# Side-chain swaps in an antibody Fv against a Sphingobium protein

The target was the activator of Hsp90 ATPase homologue 1/2-like C-terminal domain-containing protein from Sphingobium.

Target sequence: MYRAFLDAEMMANWRAPEGMTAQVSDFRPQACGGYRMVLHYDDQRNEAFGKSGPGKDAVEVRFAQMLPEEKIVEEVRFVSDDPAFAGVMTLVTTFEKDRDGTRVTFSAHDVPEGISAADHALGMAQSLLNLARLTE

Starting heavy (HC) and light (LC) variable domains, each numbered sequentially: VH: EVQLVESGGGLVQPGGSLRLSCAASGFTFENYFMHWVRQAPGKGLEWVAVIQTLIDLIAYADSVKGRFTISADTSKNTAYLQMNSLRAEDTAVYYCARGFGYSGSTIGYWGQGTLVTVSS VL: DIQMTQSPSSLSASVGDRVTITCRASQDIRKFLAWYQQKPGKAPKLLIYSASSLQSGVPSRFSGSGSGTDFTLTISSLQPEDFATYYCQQGKSDVHTFGQGTKVEIK

Co-folded model of the target and the binder:
């Protein structure tokens, strides 16, 4: 599961929710590196629902911390002129070994005000589900 | 093509029970918020309940808490509304609805509605 | 519970008129506000989401504005097909609420 953060193509596959396509660029998977990601809706009927403009979500990510097989800290900035999505959101991913495998936990801090708590929780749950499917 | 088809409405006496079903198709059911919204004859819309199975989120309007239970069977792409201790003021058309995209705040798609009549 | 109060309850207007409907929330809902149109015998239809964003396929004569507690739906030039009841709805909390509705009649 840690390896899914080290490959741009894997990242694009598991970060994209159902009905969306991800493009990852400028991928540098190390501390003080980062990436840029653009998510597009596949279906025009959802095209008006985007944080970075019609039919898309665009983010710039910095890897603030990367501890192999243990912890990744991402500083996420939405590419948006809407003040509701301003600021830096911090995503913390931890990997904890147990007898049956690896427990992956996502947590977020400083979530932009334009994202409700329920919508954010759903987005994280969808990402975890996609990650599990990719590694299976 | 998102489709939502409600069923299970009918005539019931006060104090009785009904279970409504919402058969969903055209989307991955577990990824979306599902709502029930009702409308009494000649009256406005009243939101009733929401469920999101991936995050174990359920909420109810105060007017139905303790009497109604929303649930879902993701293997059948179906949401349910179990209505107990029915009252005359529960008489309404009940709509099943799905969120606008992945939004938990905005409703994007509505079924045709099913009529529930609570009368002696 | 967040109460949503619409004004007016009903109005009559002529084709071509500018129509304004207001919605007030009992507490700050930021921009978690949607507008719906309902025609007799039909399910509601989404017009505006996030207070001011126009749903795909909705005519540009519809617009929304506001933030916090005070919101407005405007129809810039009323058309015969705009005869309907309009509802606002808050989605700030997990417990959603609708306004009581505004019936628009065409003379």
């Amino acid at each position: 599961m840690y390896r899914a953060f080290l490959d741009a193509e894997m990242m694009a596959n598991w970060r994209a929710p159902e009905g969306m396509t991800a493009q990852v660029s400028d991928f540098r998977p190390q501390a003080c590196g980062g990436y840029r990601m653009v998510l597009h809706y596949d279906d025009q009927r959802n095209e008006a629902f985007g944080k970075s403009g019609p039919g898309k979500d665009a983010v710039e990510v910095r890897f603030a911390q990367m501890l192999p097989e243990e912890k990744i800290v991402e500083e996420v900035r939405f590419v948006s002129d809407d003040p509701a999505f301003a600021g830096v959101m911090t995503l913390v991913t931890t990997f904890e070994k147990d007898r049956d495998g690896t427990r992956v936990t996502f947590s977020a801090h400083d979530v932009p005000e334009g994202i409700s708590a329920a919508d954010h929780a759903l987005g994280m749950a969808q990402s975890l589900l996609n990650l599990a499917r990719l590694t299976e | 093509e998102v489709q939502l088809v409600e069923s299970g409405g009918g005539l019931v006496q006060p104090g009785g029970s009904l279970r409504l079903s919402c058969a969903a198709s055209g989307f991955t059911f577990e990824n979306y918020f599902m709502h029930w919204v009702r409308q009494a004859p000649g009256k406005g819309l009243e939101w009733v309940a929401v469920i999101q199975t991936l995050i174990d989120l359920i909420a109810y309007a105060d007017s139905v808490k303790g009497r109604f239970t929303i649930s879902a069977d993701t293997s059948k792409n179906t949401a349910y509304l179990q209505m107990n201790s029915l009252r005359a003021e529960d008489t309404a058309v009940y709509y099943c609805a799905r969120g606008f995209g992945y939004s938990g705040s905005t409703i994007g798609y509505w079924g045709q509605g099913t009529l529930v009549t609570v009368s002696s | 519970d967040i109460q949503m109060t619409q004004s007016p309850s009903s109005l009559s207007a002529s084709v071509g008129d500018r129509v304004t409907i207001t919605c007030r929330a009992s507490q700050d809902i930021r921009k978690f506000l949607a507008w719906y149109q309902q025609k007799p015998g039909k399910a509601p239809k989404l017009l505006i989401y996030s207070a001011s964003s126009l749903q795909s396929g909705v005519p540009s004569r519809f617009s929304g504005s506001g933030s916090g507690t005070d919101f407005t739906l405007t129809i810039s030039s009323l058309q015969p097909e705009d005869f309907a009841t309009y509802y606002c709805q808050q989605g700030k909390s997990d417990v959603h609420t609708f306004g009581q509705g505004t019936k628009v009649e065409i003379k």

All structures and effects on binding were predicted by computer, and none was measured.

## HC L57F, LC R30L and LC F32Y

The first candidate, with HC L57F, LC R30L and LC F32Y, was predicted to bind far better than the starting design. LC Y32 kept the ring contact with target S116 and, having gained a hydroxyl, hydrogen-bonded to the backbone of target G114 and S116. The larger HC F57 settled against target A118, which leucine had only grazed, whereas LC L30 loosened the contact with target E113. Elsewhere, HC Y102 gained contacts with target M20 and Y41.

No swap could be credited alone. All three passed into the template, the best design so far, on which the next candidates were built and against which they were judged.

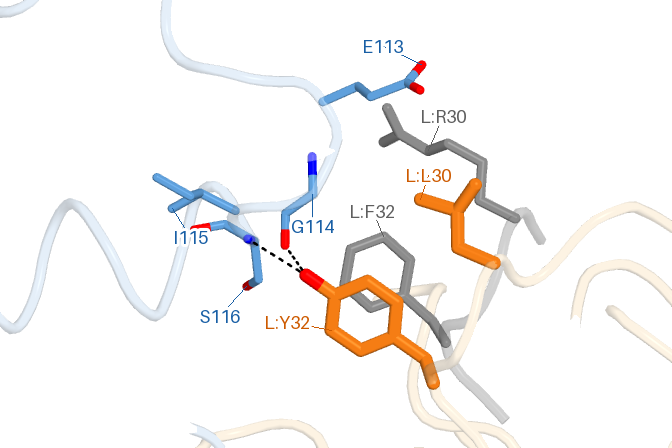
LC F32Y and R30L near target E113 to S116, with old side chains gray, new ones orange and target residues blue. The close-ups each come from a single predicted structure, whose polar contacts are dashed; the text goes by what most predictions agree on, which may be fewer bonds.

## HC E30M, N31S and S103N

With HC E30M, N31S and S103N, the candidate came out far behind the template in the prediction. Uncharged methionine could not keep the salt bridge from HC E30 to target R133, and nearby HC T28 lost its hydrogen bond to target E18. HC position 31 remained marginal. HC N103 reached target F49, apparently too little to compensate.

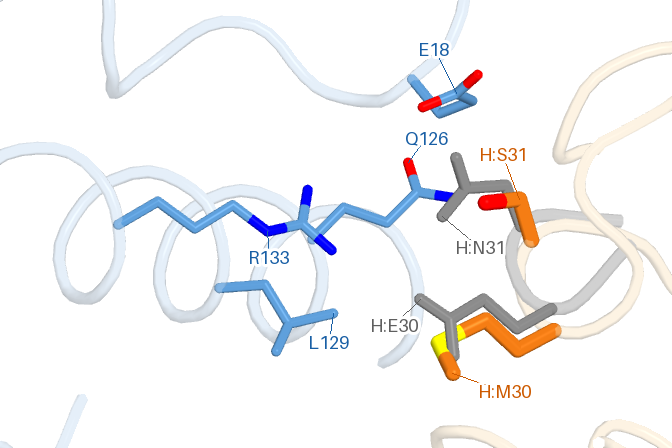
HC N31S and E30M beside target E18, Q126, L129 and R133.

## HC E30I and G104K

Combining HC E30I and G104K left predicted affinity about the same, and the template was kept. HC K104 preserved the hydrogen bond to target D119, which came from the binder's backbone, and also rested against target A118. The salt bridge to target R133 disappeared again, suggesting that it was dispensable or that new contacts offset its loss.

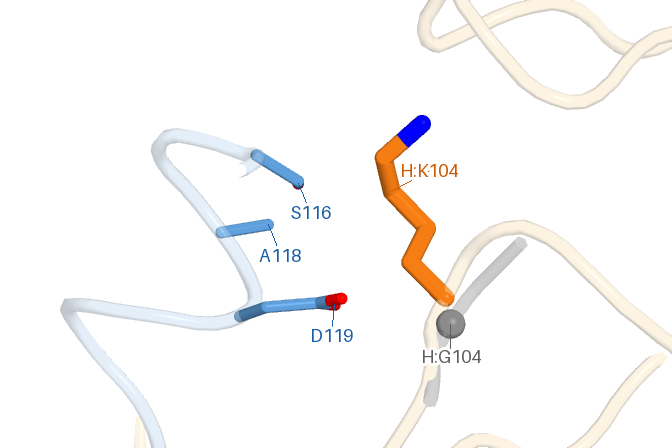
HC G104K with target S116, A118 and D119.

## HC L54I, Y102I and S105G

The swaps HC L54I, Y102I and S105G were expected to reduce affinity greatly, and the candidate could not be placed reliably on the target. In the template, HC Y102 lay against target P17, M20, Y41 and Q126 and hydrogen-bonded to the backbone of target E18. Isoleucine, lacking both ring and hydroxyl, was a plausible cause, although reshaping HC L54 beside target L122 and L129 may also have mattered.

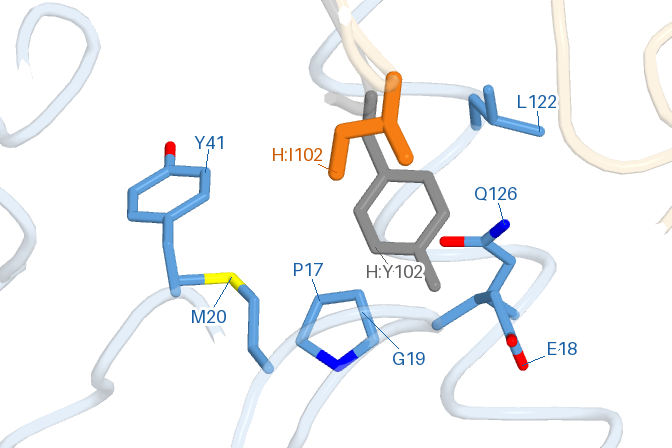
HC Y102I among target P17, E18, M20, Y41 and Q126.

## HC I55V and Y102A

A candidate carrying HC I55V and Y102A was predicted to bind far worse. Its binding orientation was uncertain, so only the old contacts offered clues. Valine shortened a side chain that had covered target A118, A121 and L122 on a helix, while alanine removed the whole HC Y102 ring, probably the greater loss.

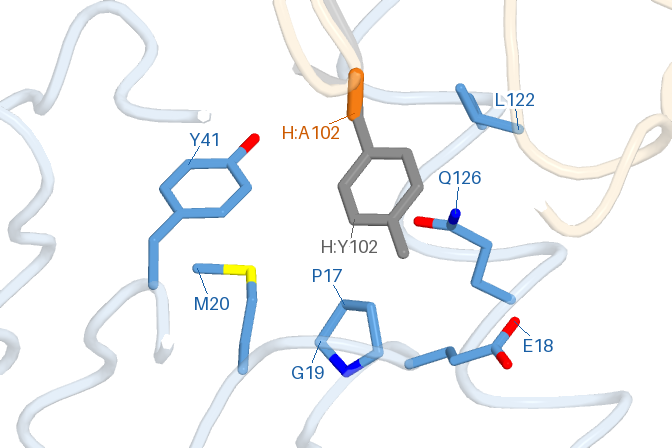
HC Y102A laid onto the template's pose, near target P17, E18, M20 and Y41.

## HC Y102F, HC G104R and LC Y32W

Together, HC Y102F, HC G104R and LC Y32W came out behind in the prediction. Both new rings still lay against the target, but HC F102 lost the hydrogen bond to the backbone of target E18, and LC W32 lost those to target G114 and S116. The salt bridge from LC K31 to target D82 also went, while HC R104 kept its backbone bond to target D119. The pattern suggested that the tyrosine hydroxyls added something that rings alone could not supply.

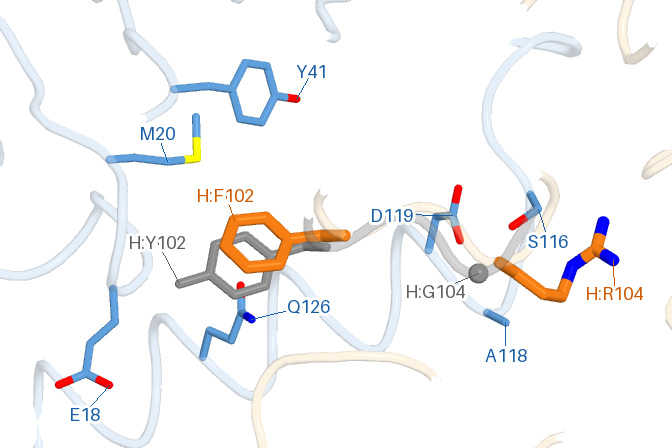
HC Y102F and G104R with target E18, M20, Y41 and D119.

## HC L54T, HC I55Y and LC Y49F

Introducing HC L54T, HC I55Y and LC Y49F was expected to reduce affinity sharply, and no dependable complex emerged. HC L54 and I55 had met a nonpolar face of the target helix, where threonine may have been too small and polar, and tyrosine too bulky. LC F49 retained the ring that had contacted target A48 and F49, making it a less obvious cause.

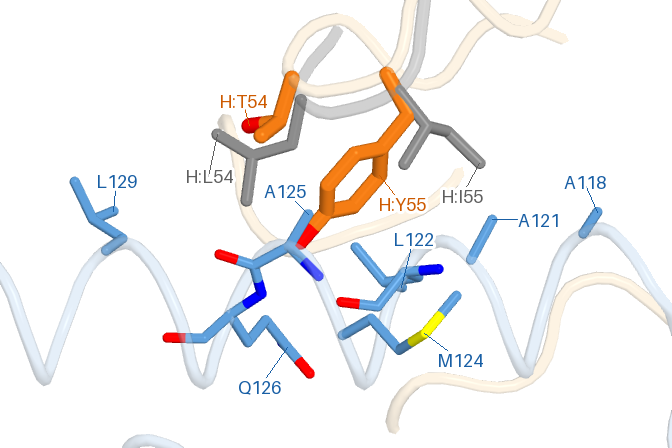
HC I55Y and L54T superimposed on the template's pose, by target A118, A121, L122 and L129.

## HC E30M, F100H and S105R

The prediction put HC E30M, F100H and S105R about level with the template, which stayed in place. HC H100 leaned on target F49 instead of target N46, E47 and A48. HC R105 lay against target S116, and HC S103 gained a hydrogen bond to target D119. These gains may have balanced the lost bonds to target R133 and E18.

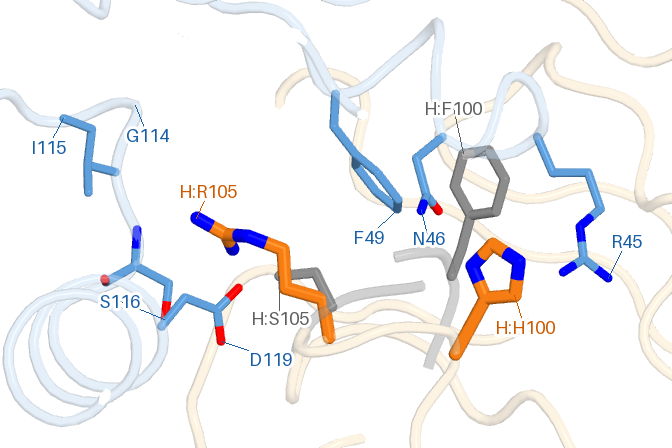
HC F100H and S105R near target N46, F49, S116 and D119.

## HC L54S, I55E and Y109T

With HC L54S, I55E and Y109T, the Fv was predicted to bind far worse and had no trustworthy placement. Serine and glutamate were presumably poor partners for the nonpolar patch around target L122, since burying a charge without a counter-charge is costly. The shorter HC T109 may also have been unable to replace tyrosine's hydrogen bond to target N46.

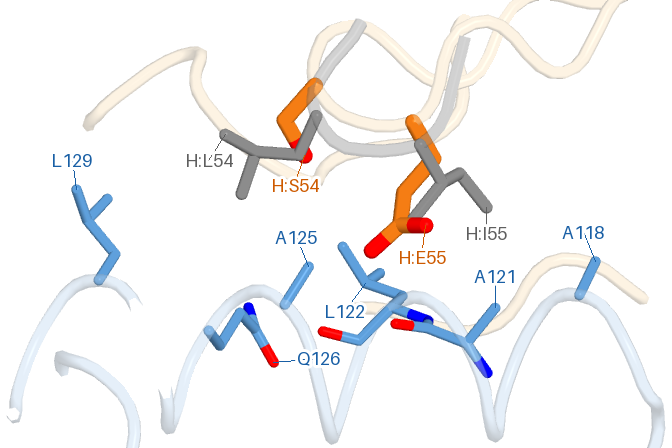
HC I55E and L54S overlaid on the template's pose, beside target A118, A121, L122 and L129.

## HC F57D and Y102I

The pair HC F57D and Y102I came out far behind in the prediction, which left the binding mode unresolved. Aspartate put a charge where a ring had covered target A118, and isoleucine again removed the ring beside target P17, M20 and Y41. Either change could have been responsible.

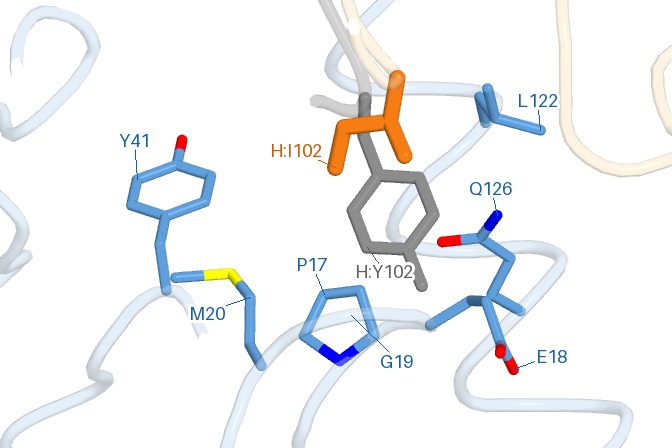
HC Y102I beside target P17 to M20, Y41, L122 and Q126.

## HC E30V and I55T

The candidate with HC E30V and I55T was predicted to bind worse. HC T55 still met target A121 and L122 but lost target A118, and HC Y102 lost its contacts with target M20 and Y41. The salt bridge to target R133 went too. Because earlier candidates had tolerated those last losses, suspicion fell on the smaller, more polar threonine.

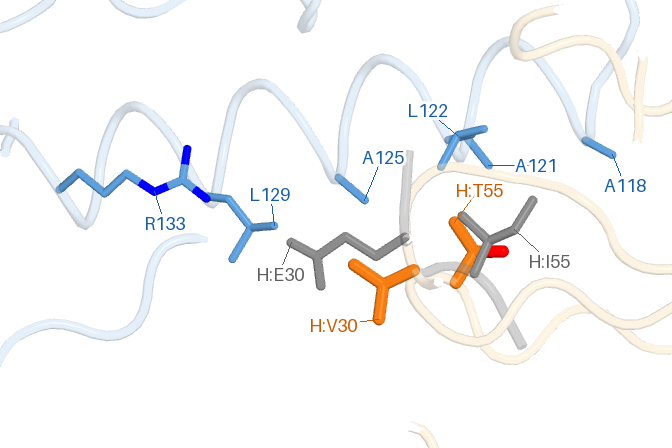
HC I55T and E30V with target A118, A121, L122 and R133.

## HC F100H and LC L30N

Pairing HC F100H with LC L30N was expected to reduce affinity greatly. HC H100 stayed against target E47 and A48 and hydrogen-bonded to the backbone of the former, while LC N30 only brushed target A84 and G114. These contacts did not explain so large a drop. The histidine had been tolerated in other company, which pointed tentatively to LC N30 or to the combination.

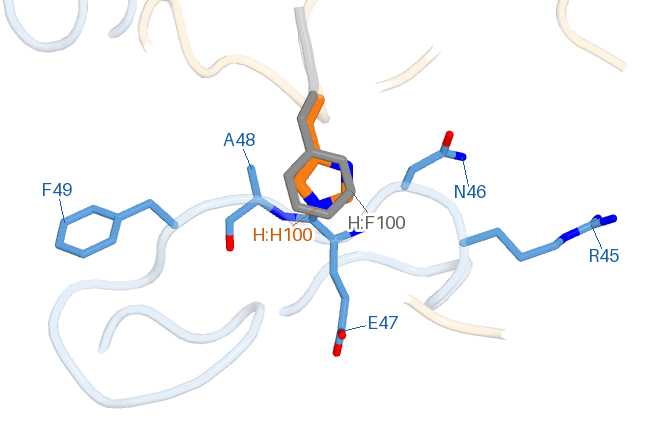
HC F100H next to target R45 to F49.

## HC L54F, Y102V and Y109E

In the prediction, HC L54F, Y102V and Y109E left the candidate far behind, without a credible docked structure. Valine was unlikely to span the surface that HC Y102 had covered. Phenylalanine may also have crowded target L122 and L129, and glutamate replaced the tyrosine that had bonded to target N46.

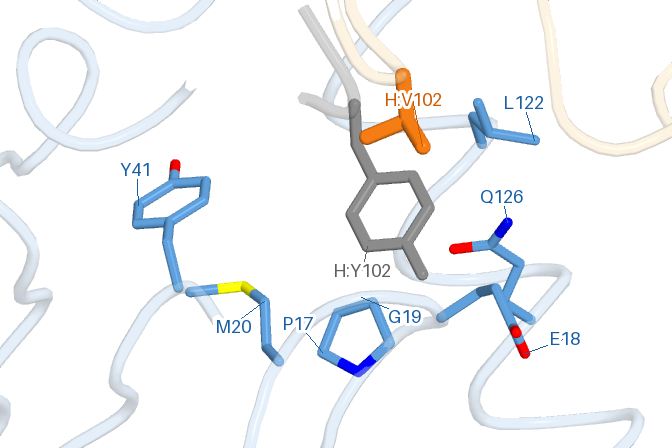
HC Y102V among target P17, E18, M20, Y41 and Q126.

## HC Y102I and S103R

An Fv bearing HC Y102I and S103R was predicted to bind far worse. HC I102 merely skimmed target E18, L122 and Q126, supporting the inference that isoleucine could not fill the tyrosine's site. HC R103 hydrogen-bonded to target Y41 and lay against target F49 and D119, but its positive charge came close to target K51, a possible source of repulsion.

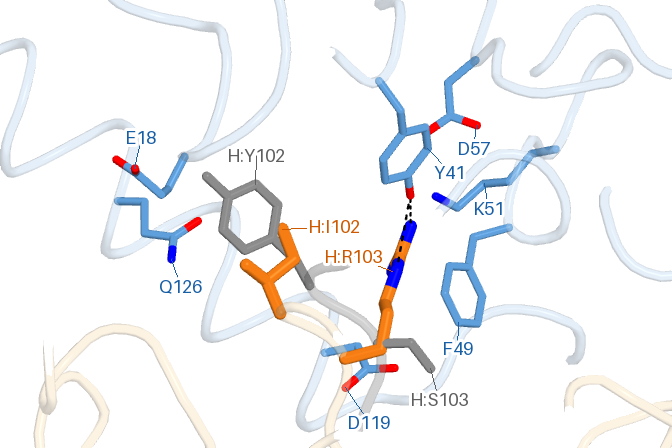
HC Y102I and S103R with target E18, Y41, F49, K51 and D119.

## LC L30H, K31N and Y49M

The swaps LC L30H, K31N and Y49M were expected to reduce affinity. LC N31 gave up lysine's salt bridge to target D82, and a new hydrogen bond from LC H30 to that aspartate may have been a weaker substitute. LC M49 preserved the contacts with target A48 and F49. Further away, HC T28 lost its bond to target E18.

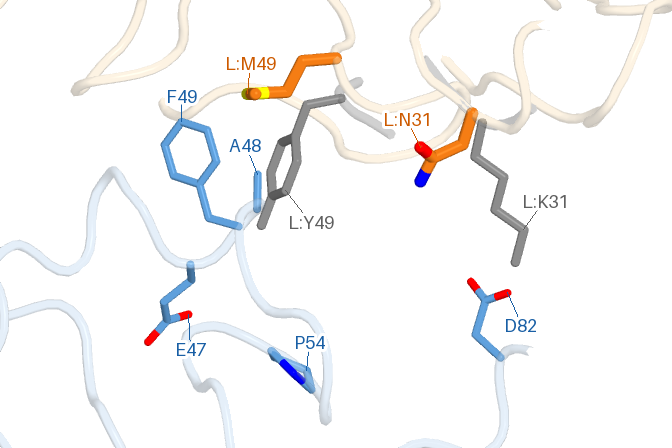
LC Y49M and K31N near target A48, F49, P54 and D82.

## HC L54D, HC F57Y and LC Q55R

The candidate combining HC L54D, HC F57Y and LC Q55R came out far behind in the prediction, with its position on the target in doubt. A carboxylate facing target L122 and L129 seemed the likeliest problem, since HC Y57 kept an aromatic ring and LC Q55 had only grazed target R45 and E47.

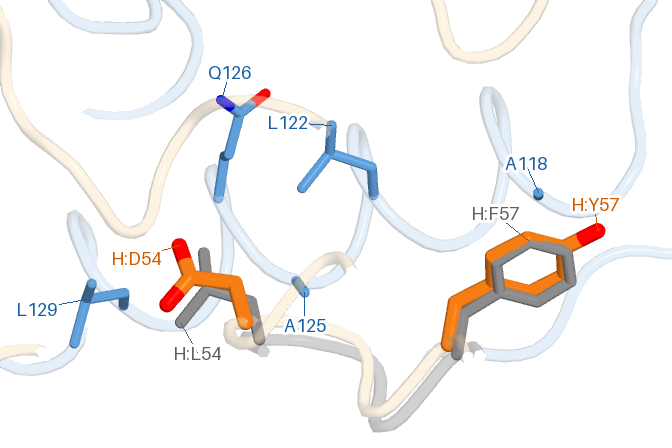
HC L54D and F57Y placed on the template's pose, beside target A118, L122 and L129.

## HC F100N and T106V

With HC F100N and T106V, the candidate was predicted to bind better and became the template. HC N100 touched target N46, E47 and A48 more lightly than phenylalanine had, and HC position 106 made no lasting target contact before or after. The contacts therefore did not explain the gain, although an effect on the shape of the CDR-H3 loop was possible.

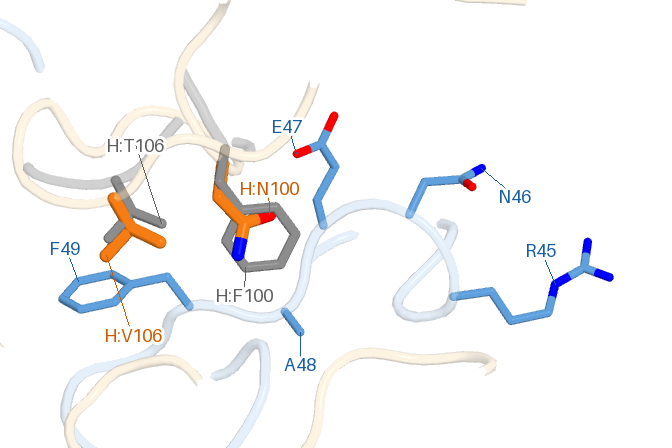
HC F100N and T106V with target R45 to F49.

## The final design and the target's preferences

The best design carried HC L57F, F100N and T106V with LC R30L and F32Y. It was predicted to bind far better than the start, and its interface was modelled with moderate confidence.

Final sequence: VH: EVQLVESGGGLVQPGGSLRLSCAASGFTFENYFMHWVRQAPGKGLEWVAVIQTLIDFIAYADSVKGRFTISADTSKNTAYLQMNSLRAEDTAVYYCARGNGYSGSVIGYWGQGTLVTVSS VL: DIQMTQSPSSLSASVGDRVTITCRASQDILKYLAWYQQKPGKAPKLLIYSASSLQSGVPSRFSGSGSGTDFTLTISSLQPEDFATYYCQQGKSDVHTFGQGTKVEIK

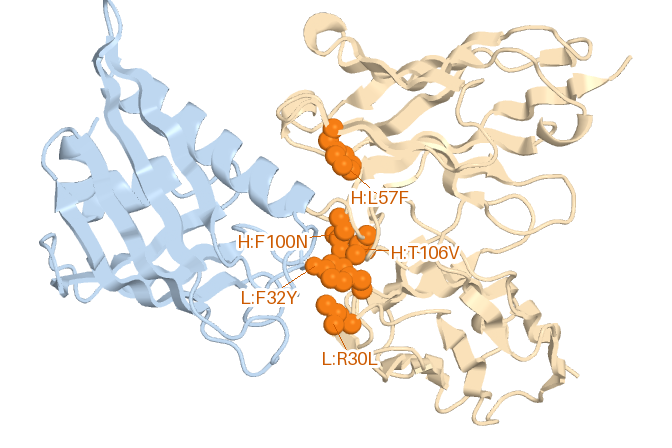
The final complex, with the target pale blue, the binder pale orange and side chains that differed from the start as orange spheres.

The predictions favored tyrosines that combined ring packing with hydrogen bonds to the backbone of target loops: HC Y102 at target P17, E18 and M20, beside target Y41, and LC Y32 at target G114 and S116. Along the target helix from A118 to L129, they favored nonpolar side chains, namely HC L54, I55 and F57, alongside the unchanged HC F33.

Polar contacts completed the site. HC T28 and N31 bonded to target E18, HC S103 and the HC G104 backbone bonded to target D119, and the positive LC K31 paired with target D82. The salt bridge from HC E30 appeared optional, and HC position 100 did not need a ring.

Since swaps always came in groups, the warnings remained inferences. The predictions disfavored replacing HC Y102, especially with an aliphatic residue, and putting polar, charged or bulkier side chains at HC positions 54 and 55, where even conservative swaps appeared only in candidates that fell behind.